The target was phosphoribosyl-dephospho-CoA transferase from Thiomonas sp. X19, or possibly one domain of it. The site comprised a helix near its N-terminus, a short strand and the loop that follows. The binder was a 116-residue nanobody (VHH). All structures and outcomes here were computed, with each effect resting on an assessment of a predicted interface rather than on a measurement.

Target sequence: MPAIQALAAVERAWSAWPGLRWGPGGSVGFELASGLASVGNDSDLDLVVLLDRAIPRSEAHTLWKQLPHQGPARMDVQLQTPAGAVALSEYAMGAGSVMLRSANGARLTRDPWAEAPRAEVA

Starting nanobody: QVQLQESGGGLVQAGGSLRLSCAASGNTSSILIMGWYRQAPGKEREFVAGIGRSFTVYADSVKGRFTISRDNAKNTVYLQMNSLKPEDTAVYYCAAALSTSDQIYWGQGTQVTVSS

Folding the sequences together gives this model.
């Protein structure tokens, strides 16, 4: 599947969220890049969602479920929060701690929105 | 349901610049993503750049040299190509993905030739 086709499927899936800022991160599509960057993990499409304010886990769950998981492209979605990056699937489906990755490394948190973002975001 | 017309290709010396245009007509309100692909002789068609509602994306080989932009009033997408190299020589195709179809719509292509 061409990467434009895979990205268009995401655009369709998230059409109810017109203000949502998202885009491809890392290597774009297995068919486009073929740069072999994702050969080891077989990830076909890396997505980033940019969030400058909290969303509830229930909204994250809706975002996750709307994606076309049954298509040929496997999707890896990172939420970029003021405190760091969190996997959308982990935040959406978990009730406990999630891994938060920042410039200072990775740590577990129960609420990535409660972390102190000031030093890194500006 | 959408027609794509490329223009702006040609012959240019290495280090030079060209600007490609892709004008869309027909059911343009259904376009979700537009982009550029290229195909050099004997090679497969490869992605160059794309533009969606909230993002632009570039192949690694063109980052920092090429810029994609869009004029929604004209339903036109542009590819500004700077610091051109002989390896950029290819037929460049405009592509569009629509909300109303699973297929990719392609232009006819425009030749870009970069001489050393």
């Amino acid at each position: 599947m061409p990467a434009i086709q895979a990205l268009a499927a995401v655009e369709r899936a998230w059409s109810a969220w017109p203000g949502l800022r998202w885009g491809p991160g890392g290597s774009v599509g297995f068919e486009l890049a073929s740069g072999l960057a994702s050969v080891g993990n077989d990830s076909d499409l890396d997505l980033v969602v940019l969030l400058d304010r909290a969303i509830p886990r229930s909204e994250a769950h809706t975002l996750w479920k709307q994606l076309p998981h049954q298509g040929p492209a496997r999707m890896d979605v990172q939420l970029q929060t003021p405190a760091g990056a969190v996997a959308l699937s982990e935040y959406a489906m978990g009730a406990g701690s999630v891994m938060l990755r920042s410039a200072n490394g990775a740590r577990l948190t129960r609420d990535p929105w409660a972390e102190a973002p000031r030093a890194e975001v500006a | 349901q959408v027609q794509l017309q490329e223009s702006g290709g040609g012959l240019v010396q290495a280090g030079g610049s060209l600007r490609l245009s892709c004008a869309a007509s027909g059911n343009t309100s259904s376009i979700l993503i537009m982009g550029w692909y290229r195909q050099a002789p004997g090679k497969e068609r490869e992605f160059v750049a794309g533009i969606g509602r909230s993002f632009t994306v570039y192949a690694d080989s063109v980052k920092g040299r090429f810029t994609i932009s869009r004029d929604n009033a004209k339903n036109t997408v542009y590819l500004q190509m700077n610091s051109l190299k002989p390896e950029d020589t290819a037929v460049y195709y405009c592509a569009a993905a629509l909300s109303t179809s699973d297929q990719i719509y392609w232009g006819q292509g425009t030749q870009v030739t970069v001489s050393s």

Numbering runs sequentially along each chain and follows no antibody scheme. Residues belong to the binder unless marked as the target's. At the start, CDR1 lay against target I4, L7, A8, E11 and R12 on the helix, CDR2 reached target W22, G23 and P24, and CDR3 met target I4, Q5 and R12. Each variant was compared with the parent sequence, meaning the best design up to that point.

I33V+F55W was predicted to bind more tightly than the start and became the parent sequence. In CDR1, the shorter V33 still lay against target I4, L7 and A8 but no longer reached E11. In CDR2, W55 kept the phenylalanine's contacts with target L7, W22, G23 and P24 and added a hydrogen bond to E11, which an indole NH can donate and a phenyl ring cannot. This variant alone could not apportion the gain between the swaps.

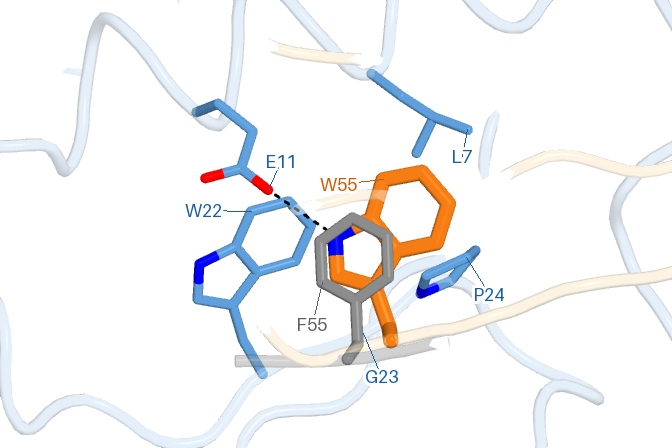
F55W beside target L7, E11, W22, G23 and P24, with the old side chain in gray, the new one in orange and target residues in blue. Dashes in these pictures mark polar contacts in a single prediction; the description keeps to bonds found in a majority of the models.

With W55T+I104L, computed binding went down sharply, and the nanobody could not be placed reliably. Threonine probably covered too little of the surface under W55. However, the CDR3 residue against target P2, I4 and Q5 had changed too, so the cause was not isolated.

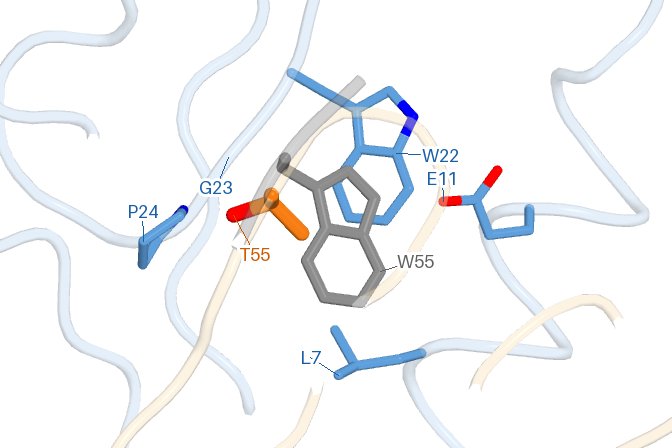
W55T with target L7, E11, W22, G23 and P24.

A97V+Q103R, both in CDR3, left computed binding about level, and the parent sequence stayed. V97 extended the alanine's contact with target I4 to Q5 and A8, while neither side chain at 103 consistently met the target. A salt bridge from D102 to target R12 appeared, but F47 and V57 lost touch with target V39, perhaps offsetting the gains.

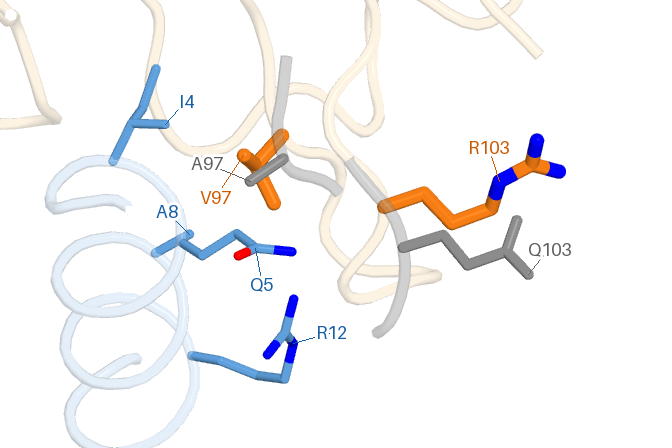
A97V+Q103R with target I4, Q5, A8 and R12.

V33T+G35R was predicted to bind far more weakly, with no dependable binding geometry. V33 had rested on nonpolar target I4, L7 and A8, and G35 had only grazed I4. A hydroxyl against that surface, a bulky charge where there had been no side chain, or both could have been responsible.

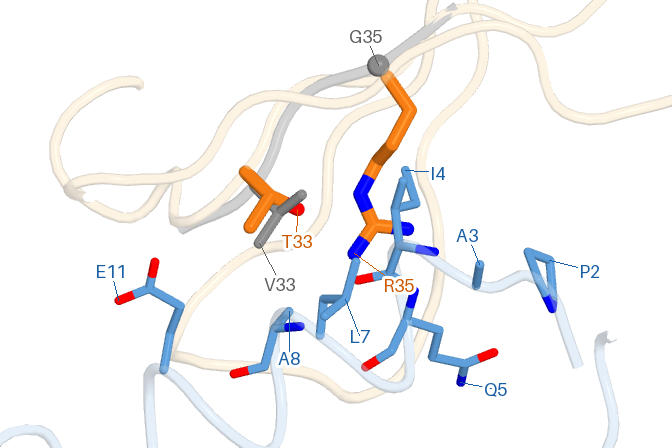
V33T+G35R laid onto the parent's pose, with target I4, L7, A8 and their neighbors.

A96F made no real difference to computed binding and was not kept. Despite its size, the new CDR3 ring only brushed target I4, as alanine had, suggesting that this position offered little access to the target.

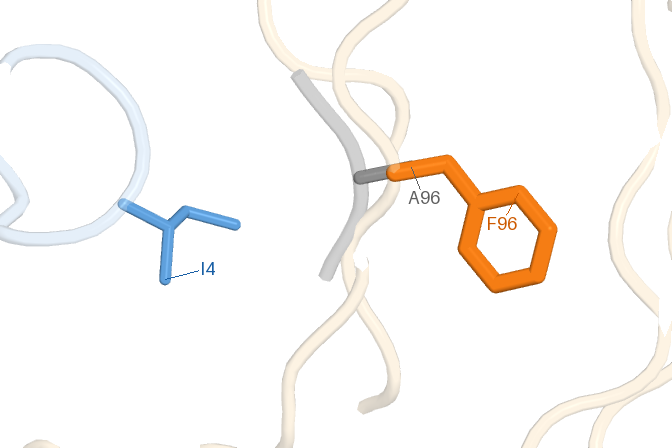
A96F with target I4.

For V33I+W55H, computed binding fell steeply and the complex had no trustworthy arrangement. Isoleucine had been accommodated at 33 in the starting design, which cast suspicion on H55. Histidine can donate a hydrogen bond, but its smaller, more polar ring may have covered target L7 and P24 poorly.

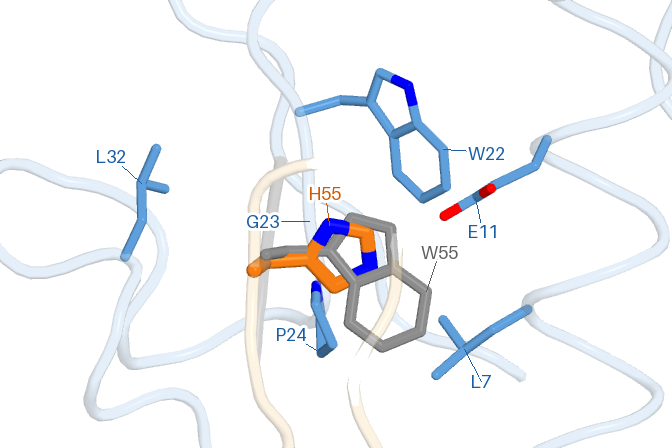
W55H with target L7, E11, W22, G23, P24 and L32.

W55N+A97Y was also predicted to bind much more weakly, again without a reliable placement. It removed the large ring lying over target W22 to P24 and put a bulky one beside target I4. Lost packing and crowding were both plausible explanations.

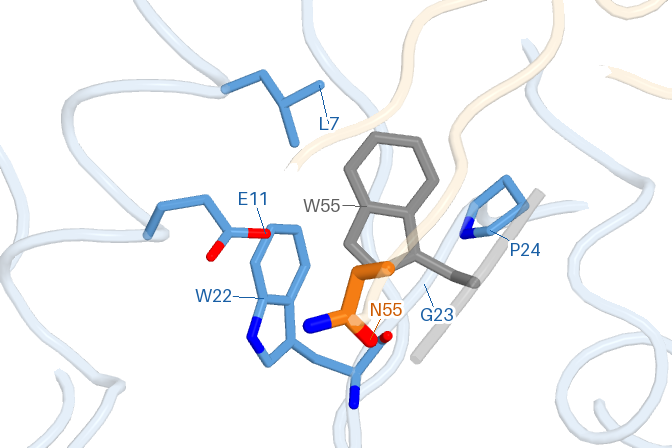
W55N with target L7, E11, W22, G23 and P24.

L32D lowered computed binding. The CDR1 leucine had touched target A8, E11 and R12, whereas aspartate retained only A8. Besides shrinking that contact, the swap brought a negative charge near target E11, which may have repelled it.

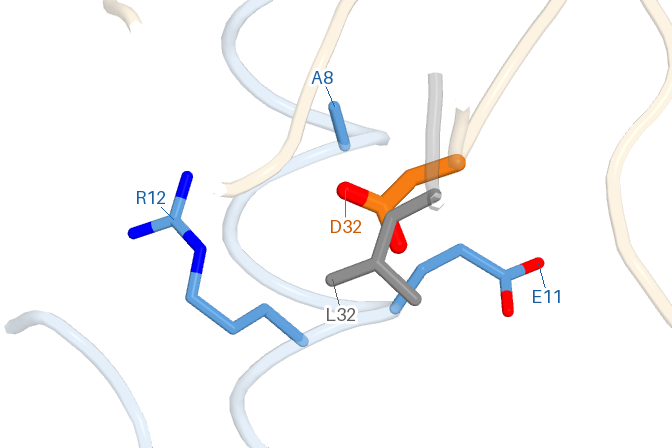
L32D with target A8, E11 and R12.

V57L was predicted to bind more tightly and was carried forward, making I33V+F55W+V57L the parent sequence. This CDR2 residue stayed against target P24 and S27 but gave up V39. F47 also lost target V39, and K63 lost a hydrogen bond to the backbone of target G26. Leucine may have fitted the loop more snugly, though the contacts did not explain the gain.

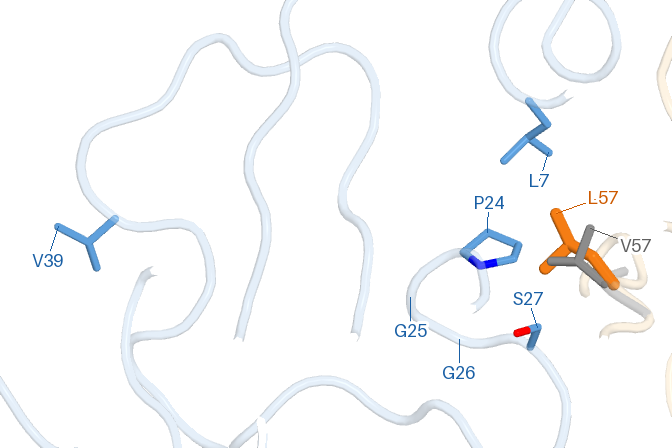
V57L with target P24, S27, V39 and nearby residues.

With I104V, computed binding was essentially unchanged, so isoleucine stayed. Valine met the same target residues, P2, I4 and Q5, suggesting that a slightly smaller nonpolar side chain was enough there.

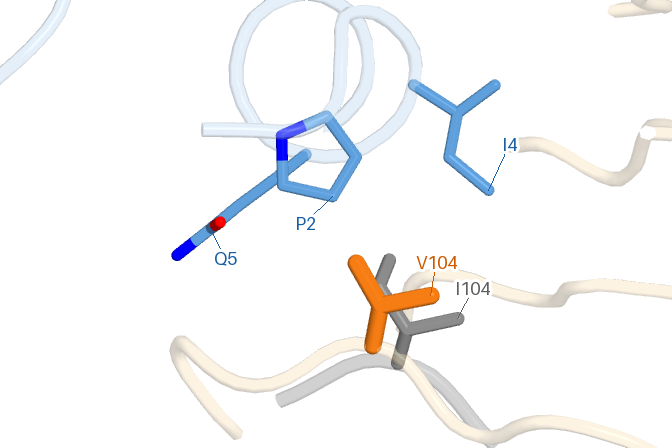
I104V with target P2, I4 and Q5.

Computed binding went down with T56G. The backbone hydrogen bond between this CDR2 position and target V28 survived, so no lost contact accounted for the drop. Glycine's flexibility may have made the backbone more costly to hold in place.

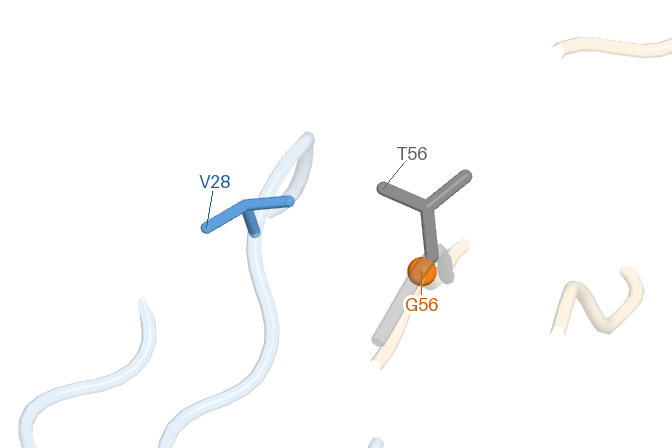
T56G with target V28.

W55F, a reversion to the starting residue, was predicted to bind far more weakly. Phenylalanine still lay against target L7, W22, G23 and P24, but the hydrogen bond to E11 was gone. This single swap isolated the value of tryptophan, probably both its NH and its broader ring, and suggested that F55W had driven much of the earlier gain from I33V+F55W.

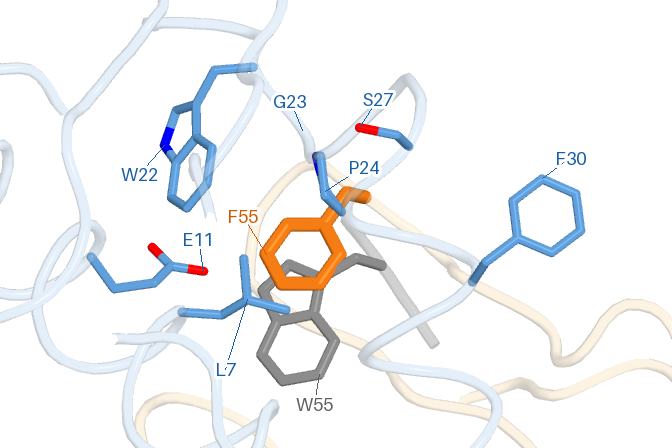
W55F with target L7, E11, W22, G23, P24, S27 and F30.

V33A reduced computed binding. Where valine had nestled against target I4, L7 and A8, alanine only skimmed I4 and A8. A lone methyl group was apparently too small to cover this nonpolar face of the helix.

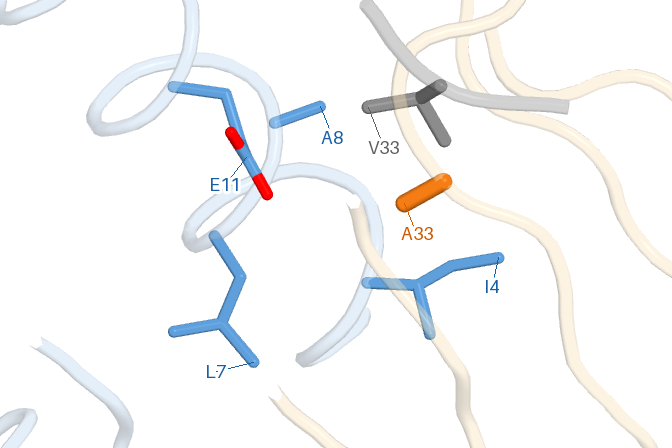
V33A with target I4, L7, A8 and E11.

L32G was predicted to bind about as tightly as the parent sequence, which was retained. Glycine gave up the leucine's packing against target A8, E11 and R12, leaving only a faint touch on E11. That packing therefore seemed dispensable, and the penalty of L32D more likely came from the added carboxylate.

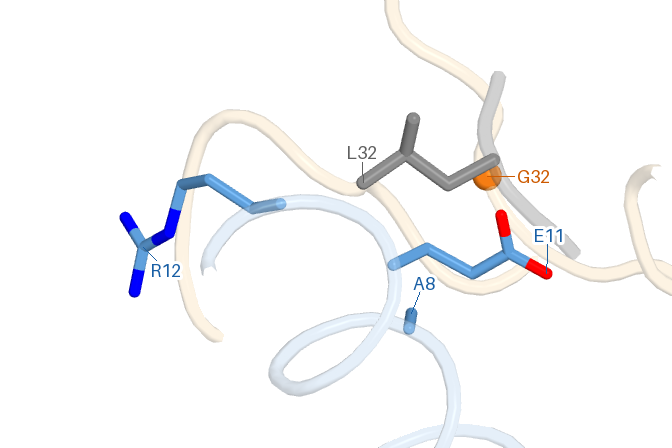
L32G with target A8, E11 and R12.

G52N+I104T sent computed binding down. N52 in CDR2 formed a hydrogen bond to target E11, which glycine had scarcely reached, but W55 and the R53 backbone lost theirs to the same residue. T104 bonded to target Q5 and kept I4 while losing P2, and L32 lost target R12. The new polar contacts seemed a poor trade, though neither swap was tested alone.

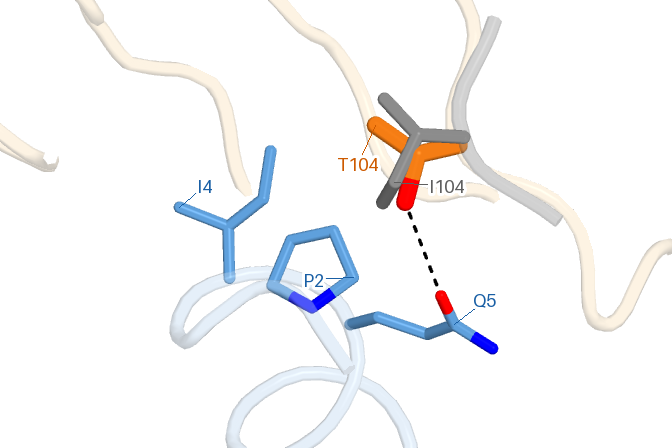
I104T with target P2, I4 and Q5.

I104K caused a large drop in computed binding. Lysine kept only target Q5, losing P2 and I4, presumably because a flexible, charged side chain suited that nonpolar spot poorly. Across the interface, the T56 bond to target V28 and the L57 contact with target S27 also disappeared, hinting that the whole nanobody had shifted.

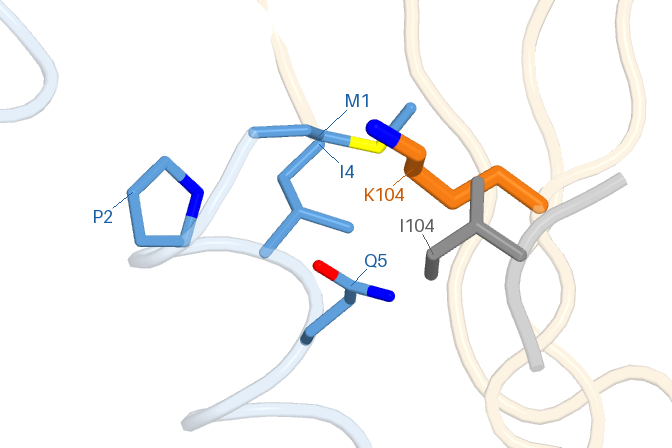
I104K with target M1, P2, I4 and Q5.

A97N+I104L was predicted to bind more weakly. N97 pressed against target A8, where alanine had lightly touched I4, Q5 and A8, and V33 lost target L7. L104 preserved the contacts with target P2, I4 and Q5. A polar amide beside the nonpolar helix face was a plausible cause, but leucine's different branching could not be ruled out.

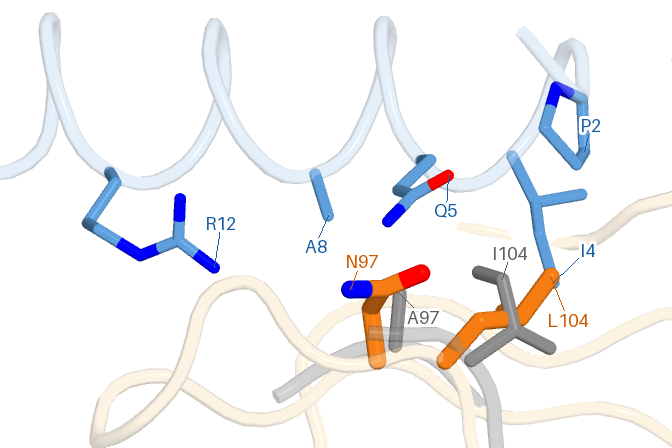
A97N+I104L with target P2, I4, Q5, A8 and R12.

The best design overall was I33V+F55W+V57L. It was predicted to bind far more tightly than the start, with moderate confidence in the modelled interface.

Final nanobody: QVQLQESGGGLVQAGGSLRLSCAASGNTSSILVMGWYRQAPGKEREFVAGIGRSWTLYADSVKGRFTISRDNAKNTVYLQMNSLKPEDTAVYYCAAALSTSDQIYWGQGTQVTVSS

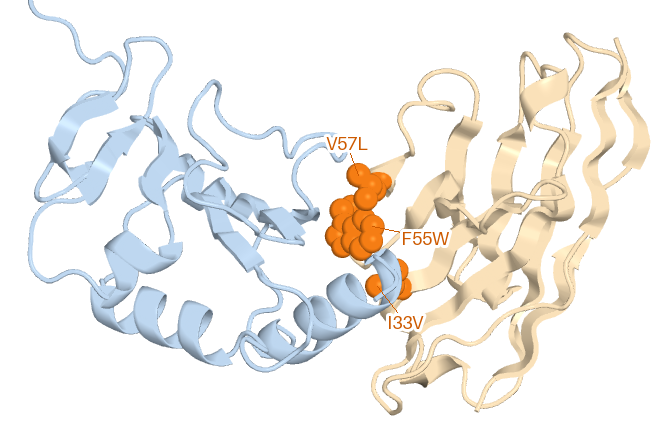
The whole final complex, with the target in pale blue, the binder in pale orange and side chains that differ from the start as orange spheres.

Against this target, the predictions favored tryptophan at 55, covering target L7 and W22 to P24 while donating a hydrogen bond to E11. Beside it, they preferred threonine to glycine at 56 and leucine to valine at 57. Along the helix they favored branched nonpolar side chains: valine at 33 against target I4, L7 and A8, and isoleucine or valine at 104 against target P2, I4 and Q5. Framework Y37 and F47 also contacted target I4, R53 paired with target E11, and D102 with target R12, although these positions were never varied.

The predictions argued against smaller residues at 55, alanine at 33, aspartate at 32 and lysine at 104. Polar swaps at 33, 35, 52 and 97 also fared poorly, but only in combinations that left their own effects uncertain. Extra bulk at 96 brought no computed benefit, and position 32 could do without a side chain.